# Minibinder design against a YbaB/EbfC family protein

The target is a YbaB/EbfC DNA-binding family protein from Streptosporangiales. Its binding site lies mainly along a C-terminal helix, where a strip of hydrophobic side chains runs between charged residues, many of them acidic.

Target sequence: MTATPEGDELTGTGEAAGGLVGAVVSEDGLLARLRLDARAMRFGSQDLADHIVSAVRAAQQDRLERMGEPAASPEEGVLPEEFMRRLDDMEVQAAHDFARLTASLDETLRRLEER

The binder has 72 residues, arranged as two helices joined by a loop.

Starting binder sequence: SRLERAVRATRRFVQRQDNIVLGAIHYFKRAFRAGAPADPEALRILARIHRENFNDLERTRNEIIAYVEANS

Predicted complex (target, then binder):
Amino acid sequence: MTATPEGDELTGTGEAAGGLVGAVVSEDGLLARLRLDARAMRFGSQDLADHIVSAVRAAQQDRLERMGEPAASPEEGVLPEEFMRRLDDMEVQAAHDFARLTASLDETLRRLEER
Amino acid sequence: SRLERAVRATRRFVQRQDNIVLGAIHYFKRAFRAGAPADPEALRILARIHRENFNDLERTRNEIIAYVEANS
Repeated sequence: MTATPEGDELTGTGEAAGGLVGAVVSEDGLLARLRLDARAMRFGSQDLADHIVSAVRAAQQDRLERMGEPAASPEEGVLPEEFMRRLDDMEVQAAHDFARLTASLDETLRRLEER
Repeated sequence: SRLERAVRATRRFVQRQDNIVLGAIHYFKRAFRAGAPADPEALRILARIHRENFNDLERTRNEIIAYVEANS
């Protein structure tokens, strides 16, 4: 309990959704850990994303309070086009994966309907 | 028919999971445009969530196809 608390002096912790979503940020302000309780997957996508953002922001605020630092480094946020491109790539890959599953189910339906 | 209804139910379940995963990605894109930090760990976590969800859906798809084959 006292040896290594979750929020040691150089990290920050935060929670959202009644503790179903938790986040830890490292001393450089980047996300180090995200915990999702299995019950968090029952949220709709927008609610889940909201809770993730809230937990991360709480962890960042906790880190800043522990360190007394007023400003986060802007260089951690200076790769915006790459971050967005990575999200775009994930969206494309996920859509492709789901389309493969639905295509096989649609083919199965087509065969059943041809009877 | 009963088989058609089972396959359609599975298709709706897959579509719902698709919407949840893509919606989370879309939400992070909107949050980033509104000033949220560009955190590469969020990318890793979203990819993990998709991978794990997709593996479960692929198993479910295989089960319903096997069910159709056994009952048609």

None of these binders has been made or assayed, so all structures and binding effects are predictions. Each mutant is built on the current lead, the best design up to that point, and compared with it. The starting design is the first lead, and replacements always refer to the binder.

## The two ends of the target helix

F32H leaves computed binding about where it was. Near the end of binder helix 1, the phenylalanine rests against target P80, F83 and M84, and histidine reaches the same residues. A more polar ring appears acceptable here, but F32 stays.

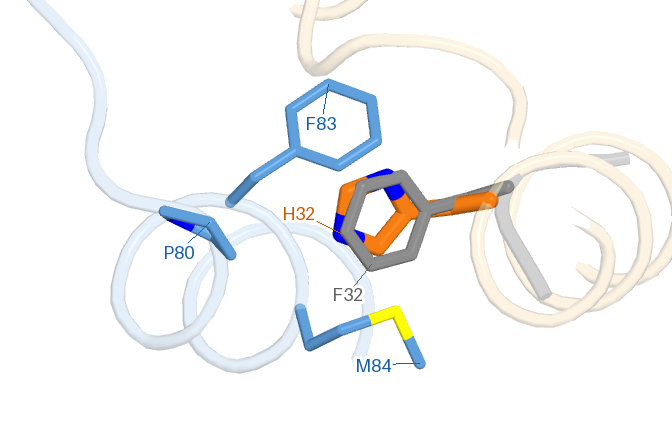
F32H beside target P80, F83 and M84, with the old side chain in gray, the new one in orange and target residues in blue. Throughout, dashed lines are the polar contacts of just the one model drawn; the text follows the consensus of the predictions, so the two can differ.

F32V, at the same position, is expected to have little effect on affinity. The shorter valine loses target P80 while staying against F83 and M84. Together with the histidine result, this suggests that neither an aromatic ring nor the reach to P80 is essential.

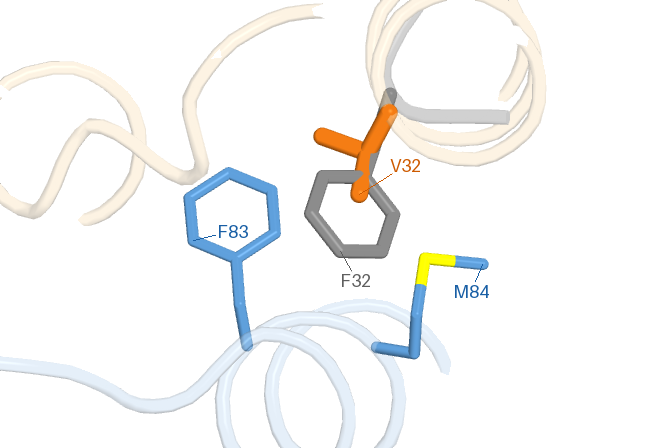
F32V with target F83 and M84.

With R8K, early in helix 1, computed binding holds steady. Arginine lies against target L109 and forms a salt bridge with E113, whereas lysine keeps only the L109 contact. The bridge may be worth little, as is common for ion pairs exposed to water.

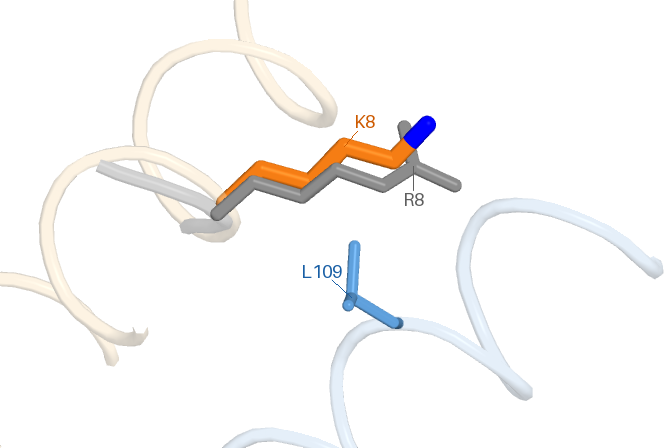
R8K next to target L109.

## The middle of binder helix 1

A24P makes no appreciable difference to predicted affinity. Alanine only grazes target A49, outside the main site, and proline sits more firmly against it, while binder H50 loses touch with target F98. Proline usually strains a helix, and the contacts do not show why it is tolerated here.

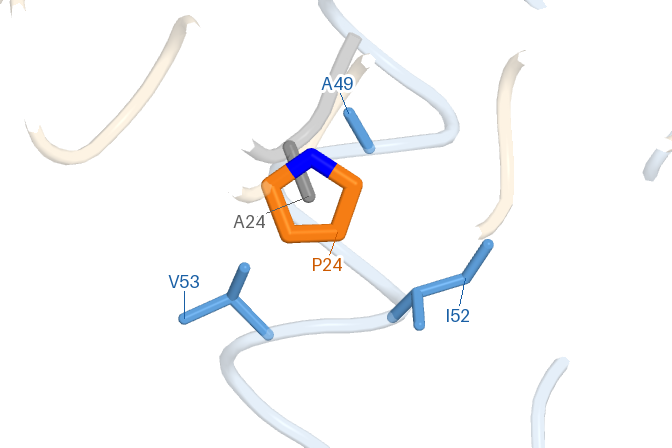
A24P with target A49, I52 and V53.

D18R is expected to enhance affinity, and this mutant becomes the current lead. Both side chains lie against target F98, but the binder shifts its pose, with binder R61 settling against target S104 and binder I45 leaving target L34. Arginine's long chain and flat, positive tip may suit an aromatic neighbour better than a carboxylate does. The charge reversal may also complement the acidic target helix, although no new salt bridge appears.

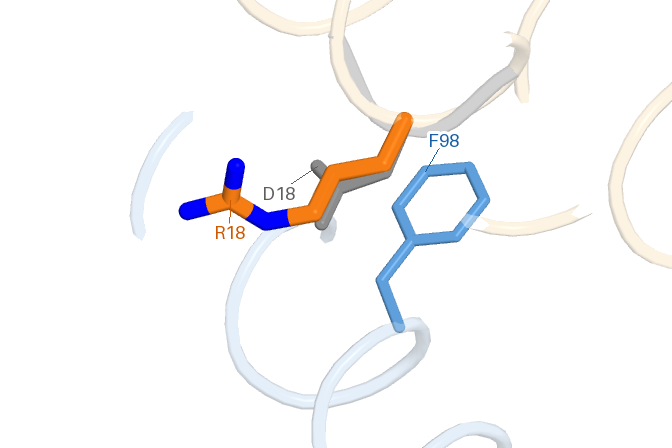
D18R beside target F98.

Adding G23S to the new lead leaves computed binding essentially unchanged. Neither glycine nor serine makes a lasting contact with the target, so the added hydroxyl probably has no partner there.

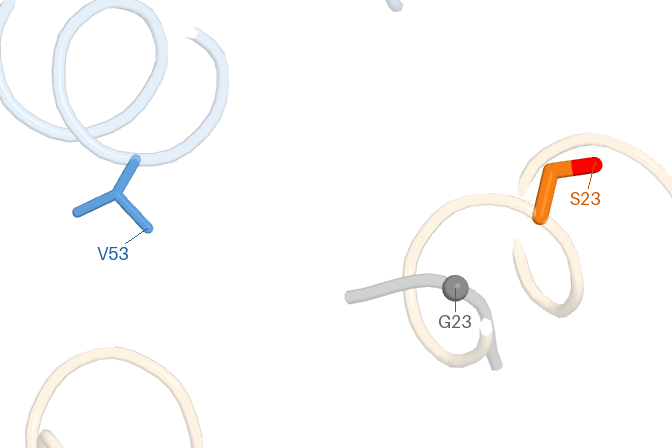
G23S, shown with target V53.

## Along binder helix 2

For N53M, predicted affinity is about that of the current lead. Asparagine brushes target F98, and methionine instead brushes target L34. Binder H50 picks up target Q93, but the new hydrophobic side chain seems to bury too little surface to matter.

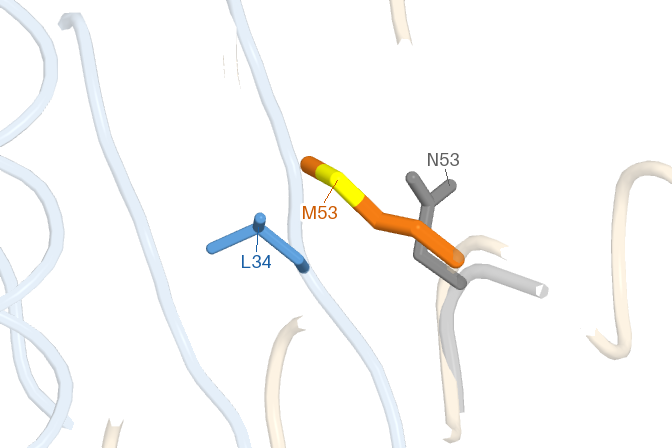
N53M with target L34.

R61K is expected to neither enhance nor reduce affinity. Lysine covers target L101, S104 and L105 as arginine does, but gives up the hydrogen bond to S104. That bond therefore looks dispensable, at least while the packing remains.

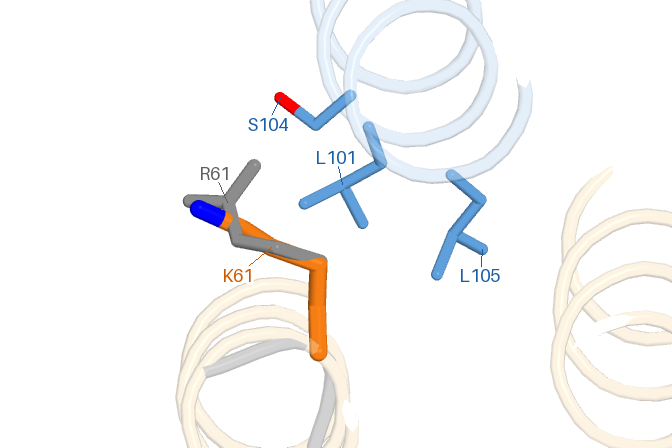
R61K among target L101, S104 and L105.

Computed binding stays level with P40V, at the start of helix 2. Proline touches target V78, and valine extends this to E75 and F83, with further contacts appearing along binder helix 1. The added contacts bring no evident benefit, perhaps in part because the target loop around V78 is flexible.

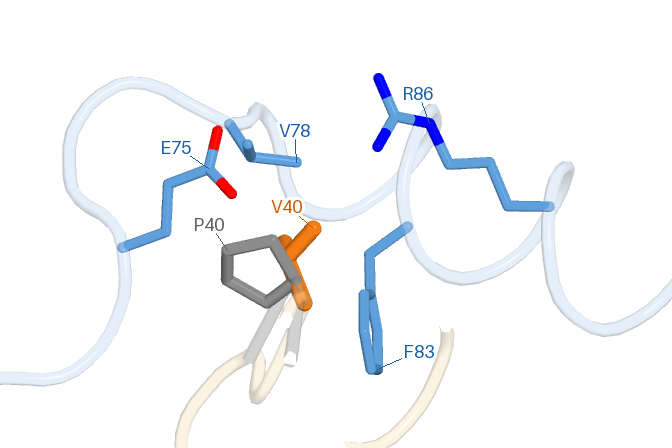
P40V with target E75, V78, F83 and R86.

## The face and flanks of binder helix 1

E4T has no clear effect on predicted affinity. The glutamate leans on target L112 and sits near the like charge of E113. Threonine removes that pairing but only skims L109 and L112, and in the shifted pose binder Y27 hydrogen-bonds to target D50. Reduced repulsion and lost packing may offset each other, or both may be minor.

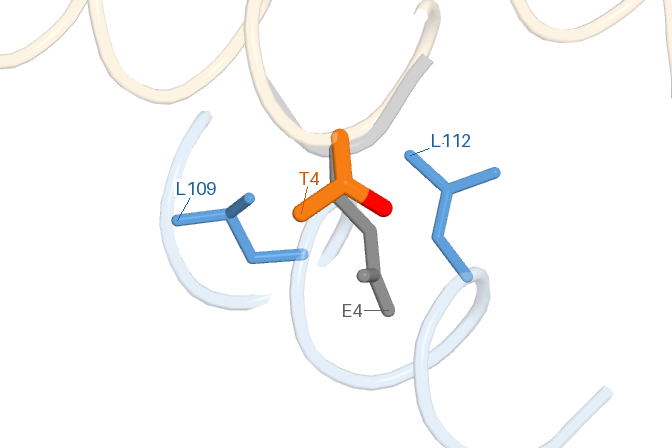
E4T near target L109 and L112.

The V21I mutant matches the current lead in computed binding. Isoleucine meets target F98 just as valine does, and a change of pose brings binder V14 and Q17 against that ring too. Either branched hydrophobic side chain appears adequate.

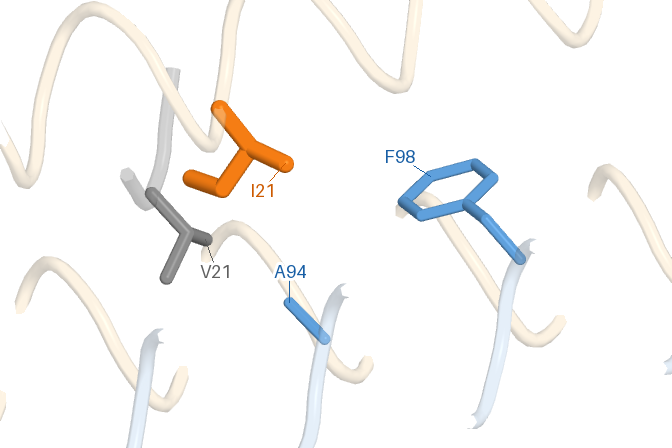
V21I with target A94 and F98.

Y27F is expected to leave affinity much the same. In the current lead the tyrosine has no consistent target contact, and phenylalanine finds none either, though the pose moves. The hydroxyl seems to add little to the interface.

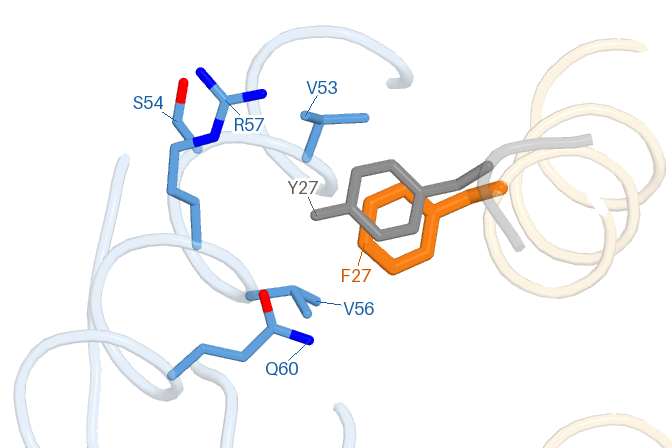
Y27F, shown with target V53, S54, V56, R57 and Q60.

K29R does not noticeably move computed binding. Lysine lies across target M84 and L87 and forms salt bridges with D88 and E91. Arginine retains all of this except the L87 contact, which suggests that either long, positive side chain suits this acidic patch.

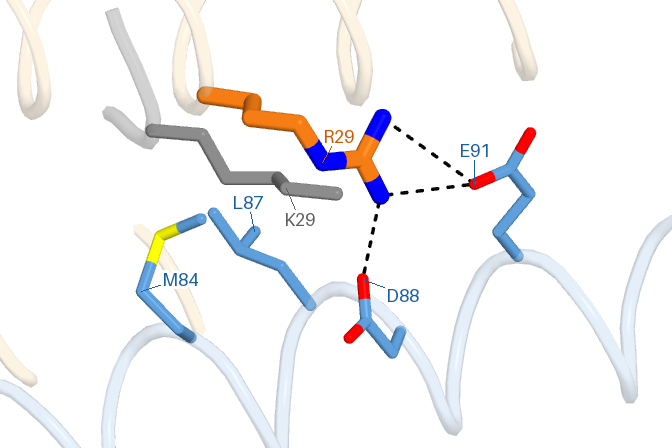
K29R with target M84, L87, D88 and E91.

With I25K, computed binding goes down sharply. Isoleucine nestles among target L87, M90 and E91. Lysine still touches M90 and E91 and adds a hydrogen bond to the M90 backbone, but it loses L87 and forms no salt bridge with E91. On the other binder helix, L46 parts from target M90 and H50 from target F98. The likely cost is placing a charge in a largely hydrophobic part of the interface, where a hydrogen bond cannot repay the loss of surrounding water. The lead keeps I25.

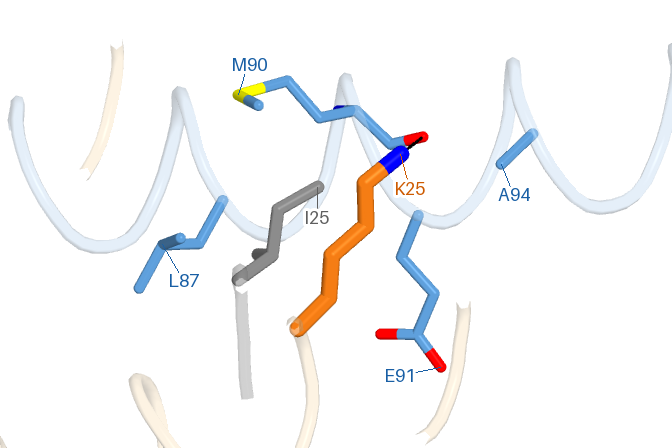
I25K among target L87, M90, E91 and A94.

A24G, one position earlier, gives about the same predicted affinity as the current lead. Neither residue holds a stable target contact, although the pose adjusts and binder L22 meets target E91. With proline also tolerated in the starting design, position 24 seems to have little say in binding.

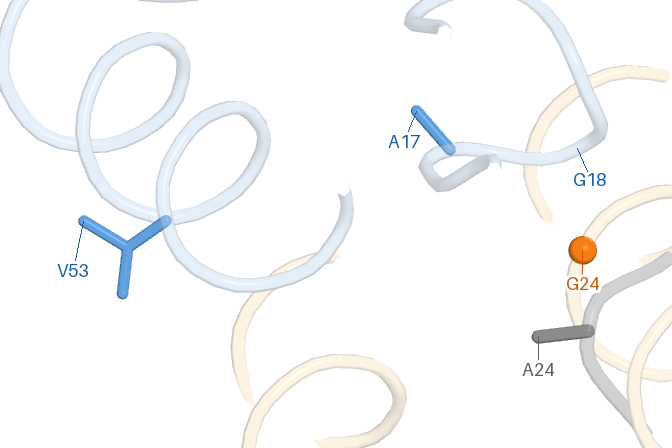
A24G, shown with target A17, G18 and V53.

## Binder helix 2 opposite target F98 to T108

Computed binding goes up with L57A, which joins D18R in the current lead. Leucine contacts target F98 and L101, while alanine keeps only F98. On helix 1, binder V14, Q17 and L22 gain contacts with target T102, F98 and E91, respectively, while binder F28 loses target L87 and, on helix 2, binder H50 loses target F98. A smaller side chain may let the helices settle better around the target. Similar gains occur in neutral mutants, however, so the contacts do not fully explain the result.

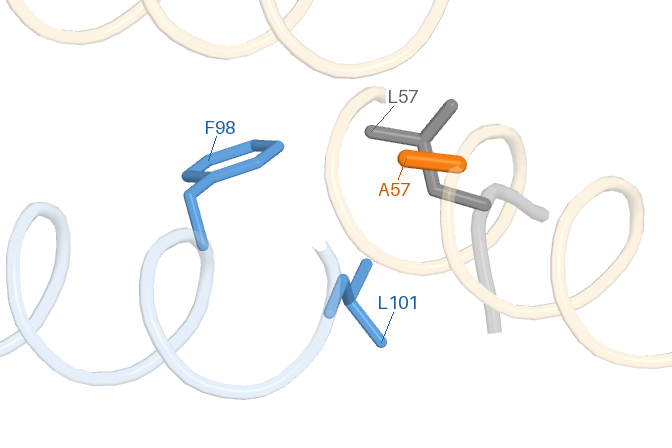
L57A beside target F98 and L101.

I65M is expected to preserve the affinity of this new lead. Both side chains rest on target T108, while binder R11 loses target T102 and binder V68 loses target L112. The longer, more flexible methionine finds no additional partner, and I65 stays.

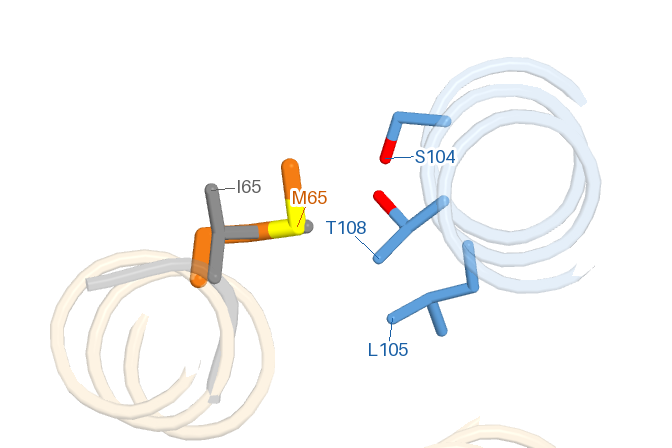
I65M with target S104, L105 and T108.

After R61T, computed binding is roughly unchanged. Threonine keeps target L101 and L105 but neither touches nor hydrogen-bonds to S104. Binder I65 moves from target T108 to S104, and binder E58 forms a salt bridge with target R100, which may compensate. As with R61K, the arginine itself appears unnecessary.

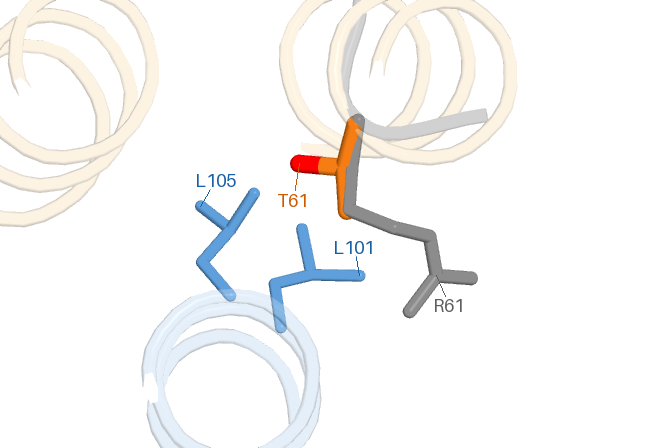
R61T next to target L101 and L105.

## The whole interface

The best design in the series is D18R+L57A, whose predicted binding is far better than that of the starting design.

Final binder sequence: SRLERAVRATRRFVQRQRNIVLGAIHYFKRAFRAGAPADPEALRILARIHRENFNDAERTRNEIIAYVEANS

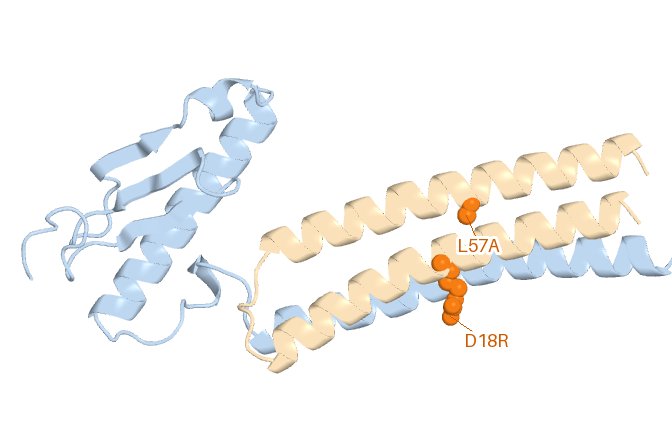
The final complex, with the target in pale blue, the binder in pale orange and the side chains of D18R+L57A as orange spheres.

The predictions favor a binder that covers the hydrophobic strip of the target helix from F83 to L112. The clearest preference is at binder position 25, facing target M90 and E91, where hydrophobic isoleucine does far better than lysine. Around target F98, they favor arginine over aspartate at binder position 18, alanine over the bulkier leucine at 57, and either valine or isoleucine at 21.

Other contact positions allow more choice. Binder position 29 pairs with target D88 and E91 as lysine or arginine. Position 32 covers target F83 and M84 as phenylalanine, histidine or valine, and position 61 covers target L101 and L105 as arginine, lysine or threonine. Binder V7, L43, L46 and F54 supply further modelled packing, and binder R11, H26 and H50 make polar links to target D106, E91 and D97, though none of these positions is varied here.

The predictions argue against a charged side chain at position 25, an acidic one at 18 and extra bulk at 57. They show little return from adding contacts at the edges of the site or from replacing residues that do not engage the target.